Interviewer: The target is a UDP-glycosyltransferase from rosids.

Target sequence: MEAVHQSPHVLIFPFPAQGHVNSMLKLAELLALASLRVTFLNSEYNHESLVRHTDILFRFAQYPGFKFKTIPDGLPQDHPRVGFAMRDLFGSLELITKPIFRQMLFEIYPPPDCIIGDGILGLTFDVANELGIPIIPFRTTSAGCVWVFSSIFGMIQAGELPIKGM

Starting minibinder: SRARSRRIAKYILSALLSLVPGLSDAKKRDGNAQFDRYFDSLGPNEPGWIVDMLDIFFRIFER

This is the structural model for those sequences.
């Protein structure tokens, strides 16, 4: 029963800015809770910031099919990634990050069955199309999307505090 | 590749439905049917956006 035992392996690659990373990490956690295999690909810069300021390594350790991976954004550690420096980030993503991502996809095991790509991170779509890997776009948050995520997590938390037969 | 993306997206959406405690089988079937109609409505070159799929998901929980 080969097809019955497969959970897809999904690679999630946000645009490397805090708001985009945070939104897509919530999606990644929901997929992990649903027992999909998930690789969350974040920039080294933002991953280090998340680890320093949150408990994400401890929290995500409970999901056996979940893995963090990192990728350089090509900028020096002390280079800003906000404001006017966003153009430097976009340029470095195209020049430096894109070829690294292409090579990384040959090395990830098991190979991703699809990519969920941030709509403004064009390199993911370019590479996925080049390699014939299915890709599903994610638009960063509308008010409706934020409401949906908050509502889904709220329903899960309510269900984890059962009022059974009492 | 597009058919595979659609199949994987449907799998993802169905898996997310399974997270909701107490969701009836009838609502799960209705949700999956709405996902099918969404994908059937897409033109040959239209992407299926996750945000559109989540809007469908939300309508299932409306009430």
């Amino acid at each position: 029963m080969e097809a019955v035992h497969q959970s897809p392996h999904v690679l999630i690659f946000p645009f490397p800015a805090q708001g985009h990373v945070n939104s897509m990490l919530k999606l990644a956690e929901l997929l992990a809770l649903a027992s999909l295999r998930v690789t969350f690909l974040n920039s080294e810069y933002n991953h280090e910031s998340l680890v320093r300021h949150t408990d994400i390594l401890f929290r995500f350790a409970q999901y056996p099919g979940f893995k963090f991976k990192t990728i350089p954004d090509g900028l020096p550690q002390d280079h800003p990634r906000v404001g006017f420096a966003m153009r430097d980030l976009f340029g470095s993503l195209e020049l430096i990050t894109k070829p690294i991502f292409r090579q990384m996809l040959f090395e990830i095991y098991p190979p991703p069955d699809c990519i969920i790509g941030d709509g403004i991170l064009g390199l993911t779509f370019d590479v996925a199309n080049e390699l014939g890997i299915p890709i599903i776009p994610f638009r960063t948050t509308s008010a409706g999307c934020v409401w949906v995520f908050s509502s889904i997590f709220g329903m899960i938390q309510a269900g984890e505090l059962p009022i059974k037969g009492m | 590749s597009r058919a595979r993306s659609r199949r994987i997206a449907k799998y993802i959406l169905s898996a997310l439905l399974s997270l909701v405690p107490g969701l009836s089988d009838a609502k799960k079937r209705d949700g999956n049917a709405q996902f099918d109609r969404y994908f059937d409505s897409l033109g040959p070159n239209e992407p299926g956006w996750i945000v559109d799929m989540l809007d469908i998901f939300f309508r299932i929980f409306e009430r």

Designer: Every structure and binding outcome here is computed, not measured.

Interviewer: The first round changes the binder's Y to R at position 11, in helix 1. What happens?

Designer: It comes out behind in the prediction, so Y11 stays. The tyrosine hydrogen-bonds to target S7 and rests against P8 and L36. With arginine, the binder has no reliable placement. A flexible, charged side chain probably suits those nonpolar neighbors less well than a ring does.

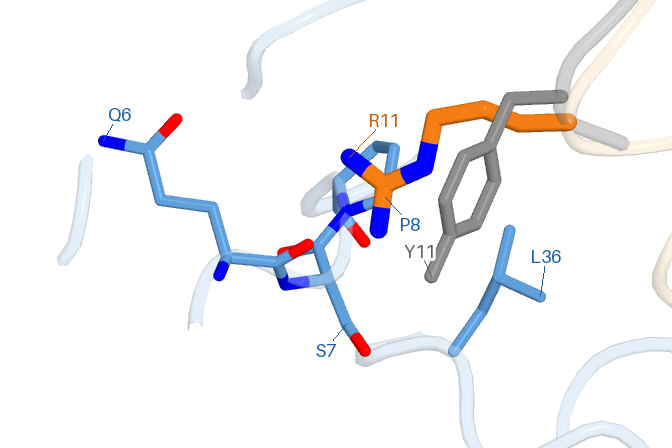
Y to R at position 11, overlaid on the parent's pose, with the old side chain gray, the new one orange and target Q6, S7, P8 and L36 blue. The close-ups each come from a single predicted structure, whose polar contacts are dashed; some don't hold up in repeat predictions, and the text doesn't count them.

Interviewer: What about W to S at position 49, in the loop before helix 3?

Designer: That is expected to be a stronger binder and becomes the parent sequence. Tryptophan touches target G119, P137, F138 and R139, while serine keeps only R139. Other contacts shift both ways: binder I12 gains target L36, for example, and binder I50 loses target I136. Removing the bulky ring may let the binder settle differently.

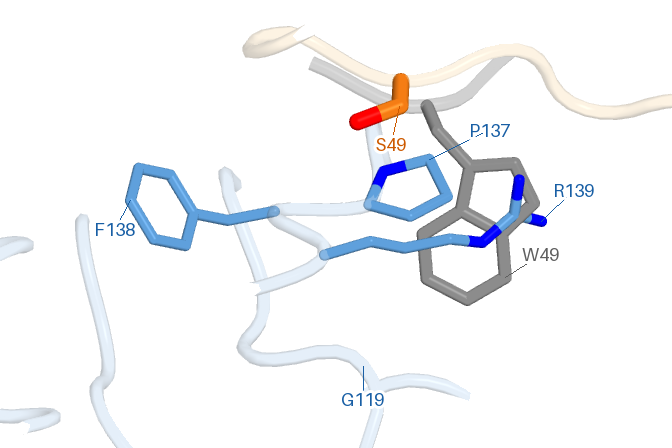
W to S at position 49, with target G119, P137, F138 and R139.

Interviewer: And S to D at position 5, in helix 1?

Designer: The prediction puts it far behind, and it is dropped. Serine only grazes target P134, I135 and I136, yet the aspartate variant cannot be placed with confidence. A charge beside that nonpolar stretch may be costly.

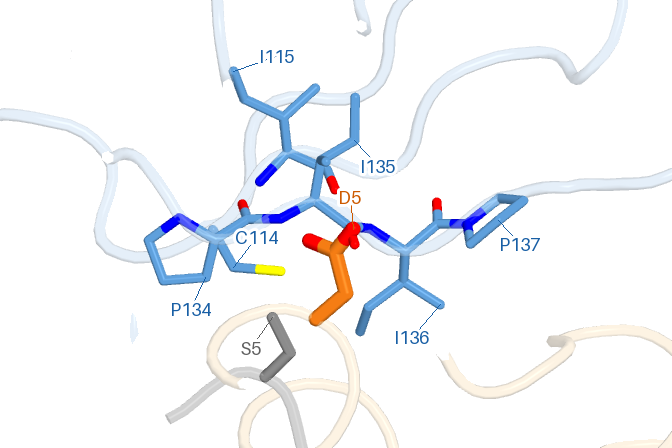
S to D at position 5, overlaid on the parent's pose, near target P134, I135 and I136.

Interviewer: How does F to R at position 58, in helix 3, fare?

Designer: A weaker binder is expected, so the parent sequence stands. Phenylalanine lies against target W147, S151 and M155, whereas arginine just brushes V148. In this sequence, it seems to offer little in place of the ring's packing.

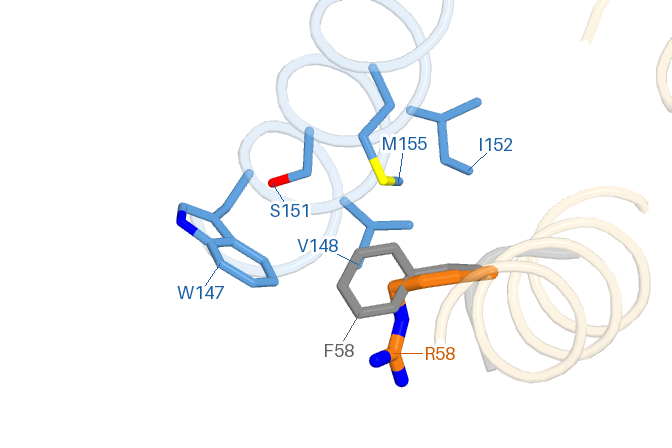
F to R at position 58, with target W147, V148, S151 and M155.

Interviewer: What does I to H at position 8, in helix 1, do?

Designer: It falls far behind in the prediction, and I8 is retained. Isoleucine fits against target D113, C114 and P134, while histidine leaves the binding mode uncertain. Its flat, polar ring is probably a poor match for that site.

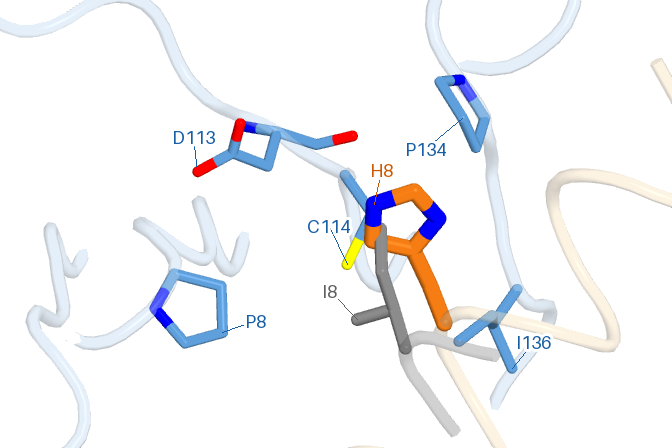
I to H at position 8, with target D113, C114 and P134.

Interviewer: One helical turn along, what about I to N at position 12?

Designer: Predicted binding is much weaker, so the mutation is set aside. Isoleucine meets target L36, and the asparagine variant has no dependable pose. The likely cost is putting an amide against a leucine side chain, which cannot satisfy its hydrogen bonds.

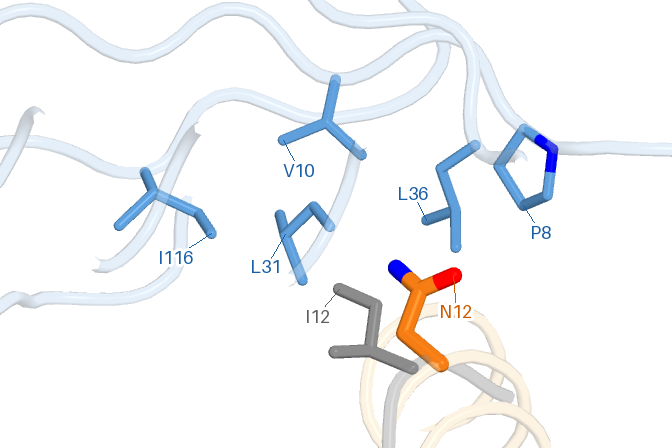
I to N at position 12, overlaid on the parent's pose, near target V10, L31 and L36.

Interviewer: And E to Y at position 62, near the end of helix 3?

Designer: The two come out about level in the prediction, and E62 stays. Glutamate skims target W147, while tyrosine leans on M155. Adding a contact does not necessarily improve a design.

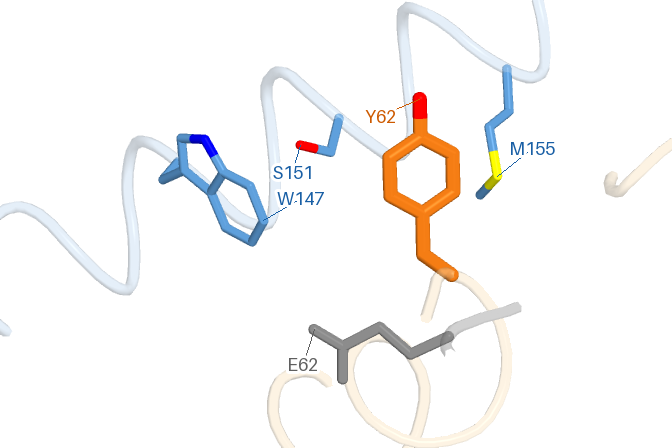
E to Y at position 62, with target W147, S151 and M155.

Interviewer: What comes of L to I at position 54, in helix 3?

Designer: It is expected to be a far weaker binder and is not kept. Leucine presses against target F149, but with isoleucine no convincing complex emerges. Both are hydrophobic and equal in size, so shape is the likely issue: isoleucine branches closer to the backbone.

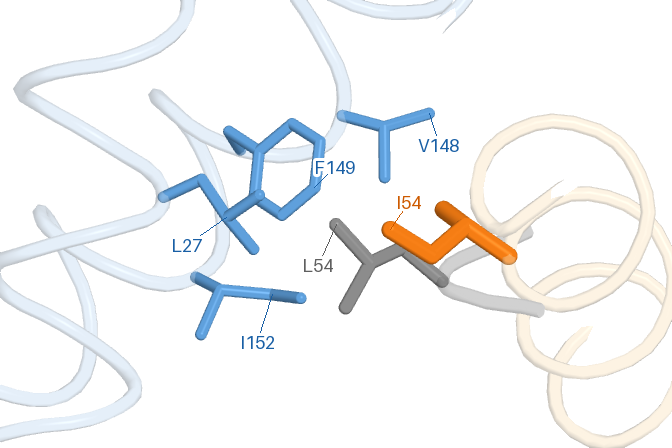
L to I at position 54, with target L27, V148, F149 and I152.

Interviewer: Next door, how about D to E at position 55?

Designer: The prediction is essentially unchanged, so D55 remains. Both acids touch target V148, and the extra length brings no new partner.

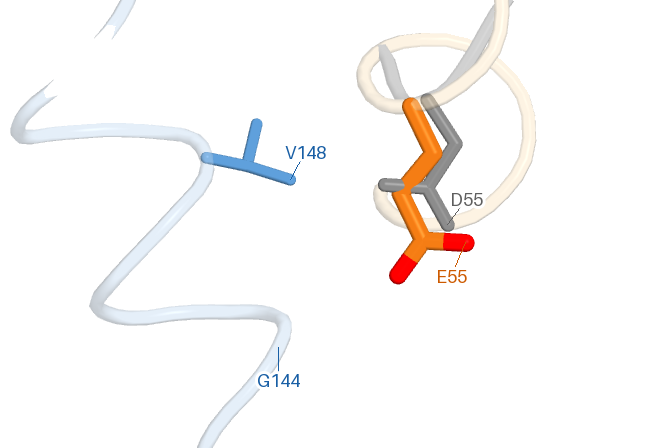
D to E at position 55, with target G144 and V148.

Interviewer: What happens with V to N at position 51, early in helix 3?

Designer: It comes out ahead in the prediction and is carried forward. Valine contacts target F138. Asparagine keeps that contact, adds R139 and hydrogen-bonds to the R139 backbone. Satisfying a backbone group plausibly makes a polar side chain worthwhile here, although some packing elsewhere is lost.

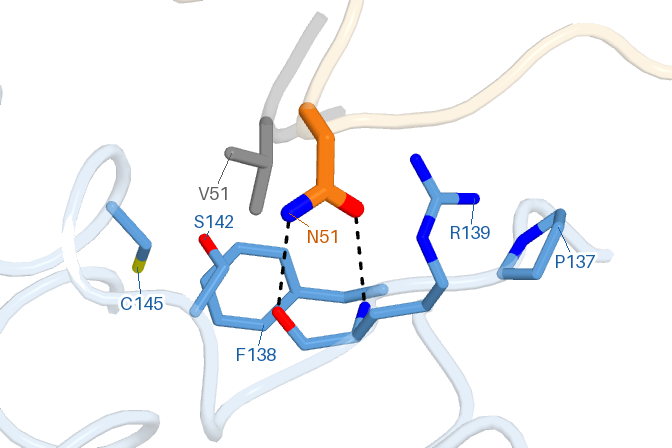
V to N at position 51, with target F138, R139 and C145.

Interviewer: And G to A at position 48, in the preceding loop?

Designer: Stronger binding is predicted, making this the parent sequence. Either residue only grazes target I136 and P137, so contacts do not explain the gain. Alanine might help by making the loop less flexible.

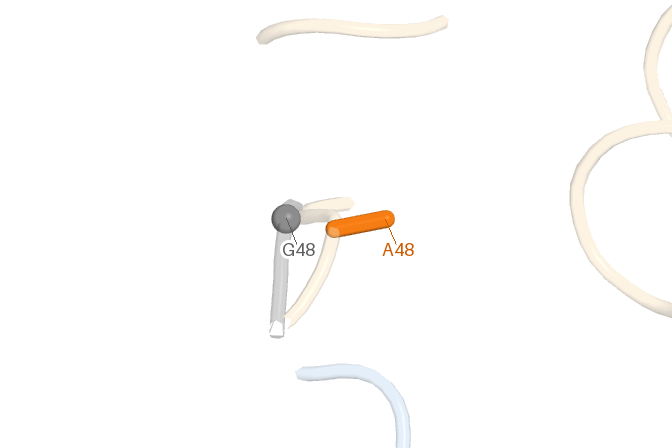
G to A at position 48, with no target residue close enough to draw.

Interviewer: How does F to R at position 58 fare on this parent sequence?

Designer: It roughly ties in the prediction, and F58 is kept. Here the ring touches target W147, S151 and M155, while arginine holds only W147. Retaining that partner may be enough to break even.

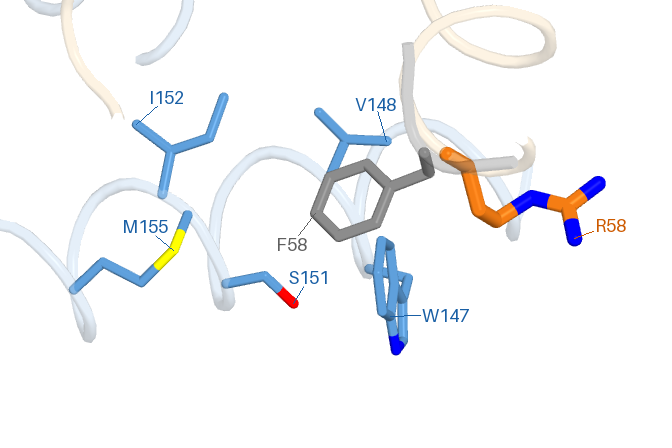
F to R at position 58, with target W147, S151 and M155.

Interviewer: What about its helix neighbor, F to I at position 57?

Designer: This variant moves ahead in the prediction and takes over as the parent sequence. Phenylalanine sits against target I152, which isoleucine hardly reaches, but binder L19 gains contact with target L30. The smaller side chain may allow a better fit elsewhere.

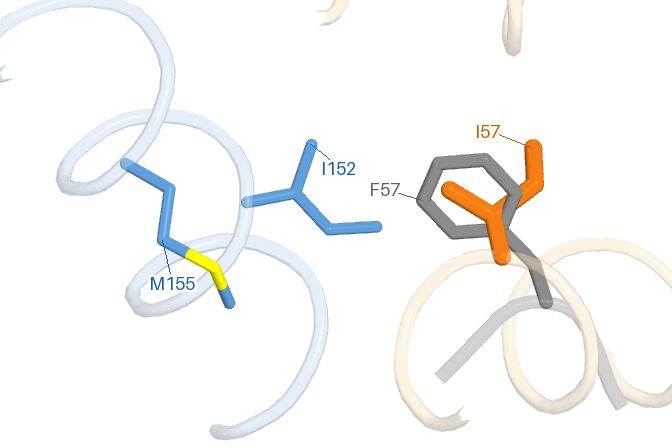
F to I at position 57, with target I152 and M155.

Interviewer: What does N to I at position 51 do?

Designer: It is expected to be a weaker binder, so N51 stays. Isoleucine touches target F138 and C145 but gives up R139, including the backbone hydrogen bond, and extra packing elsewhere does not compensate. Both valine and isoleucine trail asparagine, which suggests that the bond matters.

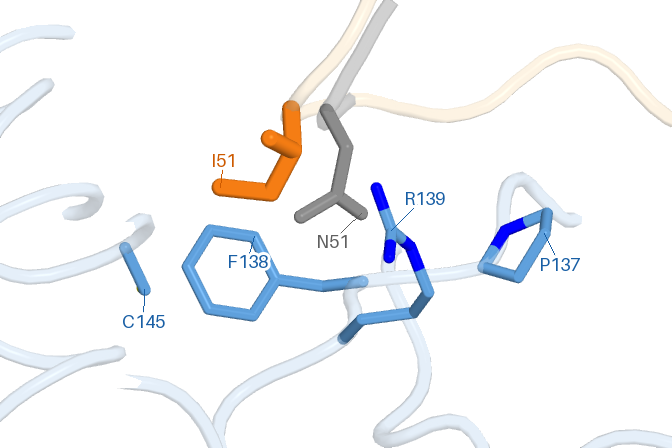
N to I at position 51, with target F138, R139 and C145.

Interviewer: And P to F at position 21, in the loop after helix 1?

Designer: That lands far behind in the prediction and is discarded. Proline lightly touches target M155, and phenylalanine just brushes I163, while binder L19 picks up target P162. These contacts hardly explain so large a loss. Proline's rigidity may hold the loop in a useful shape.

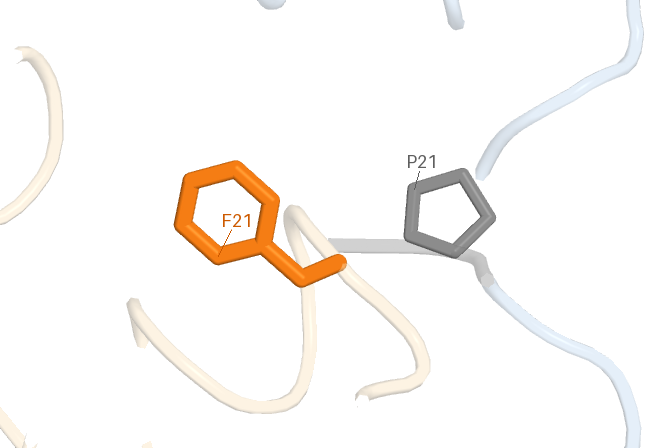
P to F at position 21, with the old binder overlaid on the new pose and no target residue close enough to draw.

Interviewer: With I57 in place, what comes of F to R at position 58?

Designer: It comes out ahead in the prediction and joins the parent sequence. Phenylalanine here contacts target V148 and S151, whereas arginine lies along W147 and V148. Binder S49, L54 and F61 also gain target P137, C145 and S151, respectively. Arginine can pair well with an aromatic ring, but it also reaches W147 in the tied round. The benefit therefore seems to depend on its surroundings, perhaps on the smaller residue at 57.

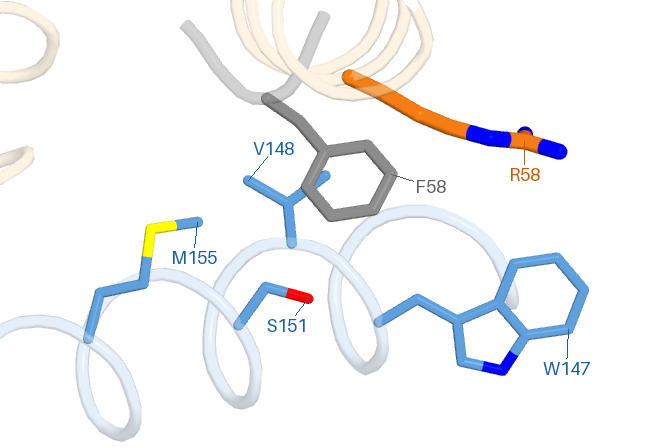
F to R at position 58, with target W147, V148 and S151.

Interviewer: How about S to T at position 49, in the loop?

Designer: Predicted binding is about the same, and S49 remains. Both rest on target P137, so the added methyl finds no new partner. Binder F61 loses target S151 without an evident penalty.

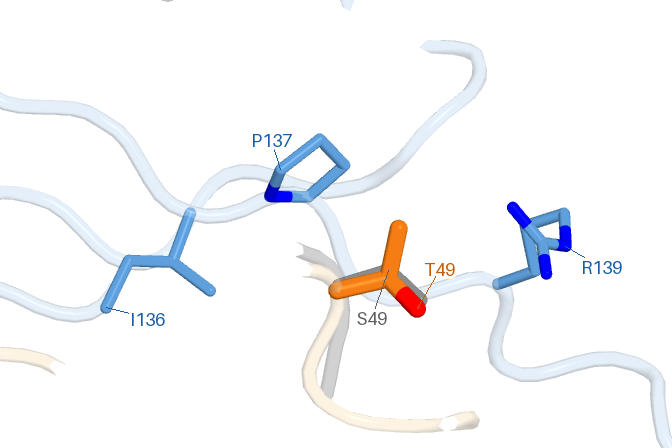
S to T at position 49, with target I136, P137 and R139.

Interviewer: And beside it, A to M at position 48?

Designer: Neither pulls ahead in the prediction, so A48 stays. Methionine, like alanine, scarcely reaches target I136 and P137. Binder M53 gains target I136 and binder I57 gains target V148, to no clear advantage.

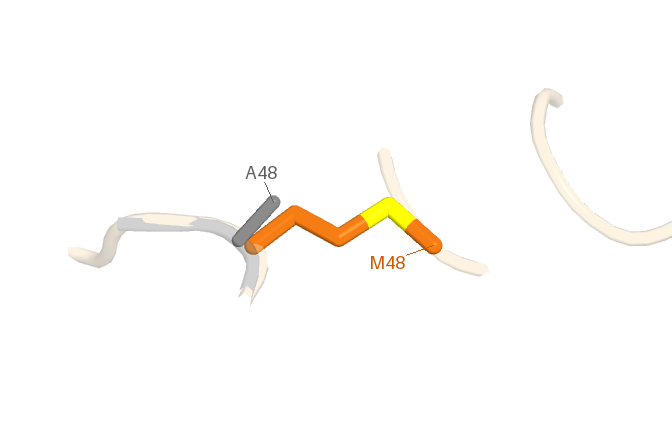
A to M at position 48, with no target residue close enough to draw.

Interviewer: What happens with I to V at position 8, in helix 1?

Designer: It is expected to bind about equally well, and I8 is kept. Isoleucine touches target D113, C114 and P134, while valine retains only C114. Taken with the histidine result, this suggests that aliphatic character matters more here than reach.

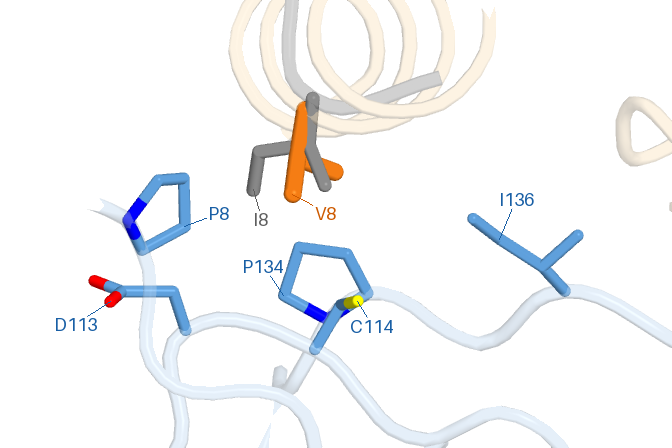
I to V at position 8, with target D113, C114 and P134.

Interviewer: Which design is best overall?

Designer: The one combining G to A at position 48, W to S at position 49, V to N at position 51, F to I at position 57 and F to R at position 58. It comes out far ahead of the start in the prediction, with a confidently modelled interface.

Its sequence: SRARSRRIAKYILSALLSLVPGLSDAKKRDGNAQFDRYFDSLGPNEPASINDMLDIIRRIFER

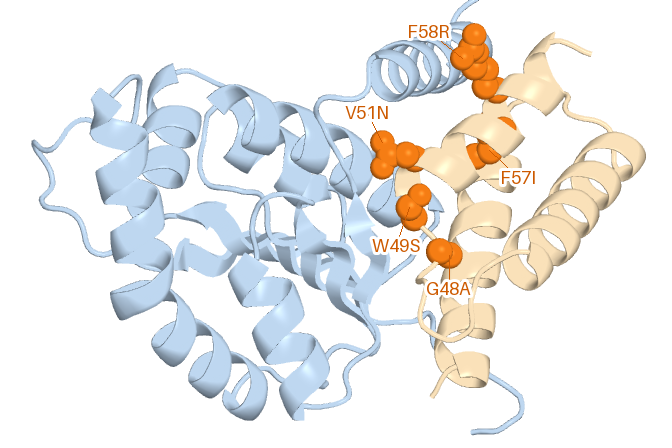
The whole final complex, with the target pale blue, the binder pale orange and the side chains that differ from the start as orange spheres.

Interviewer: So what does this target want from a binder?

Designer: The predictions favor a largely hydrophobic face on two helices, with a few well-placed polar groups. On helix 1, that means an aliphatic residue at 8, isoleucine at 12 and tyrosine at 11, which hydrogen-bonds to target S7. Binder L16 and L19 cover the target helix around L30, and binder R4 forms a salt bridge with target D113, though no mutation tests those three.

On helix 3, binder I50 nestles among target L27, I116, I136 and F138 and makes a backbone hydrogen bond with P137, while binder F61 covers target S151, I152 and M155. Both are also untested. The predictions prefer asparagine at 51, bonded to the backbone of target R139, and leucine at 54, against target F149. They favor isoleucine over phenylalanine at 57, and arginine at 58 only once the other retained mutations are present. In the adjoining loop, alanine or methionine serves at 48, and serine or threonine at 49.

They argue against aspartate at 5, histidine at 8, arginine at 11, asparagine at 12, phenylalanine at 21, tryptophan at 49, valine or isoleucine at 51, and even the seemingly conservative isoleucine at 54.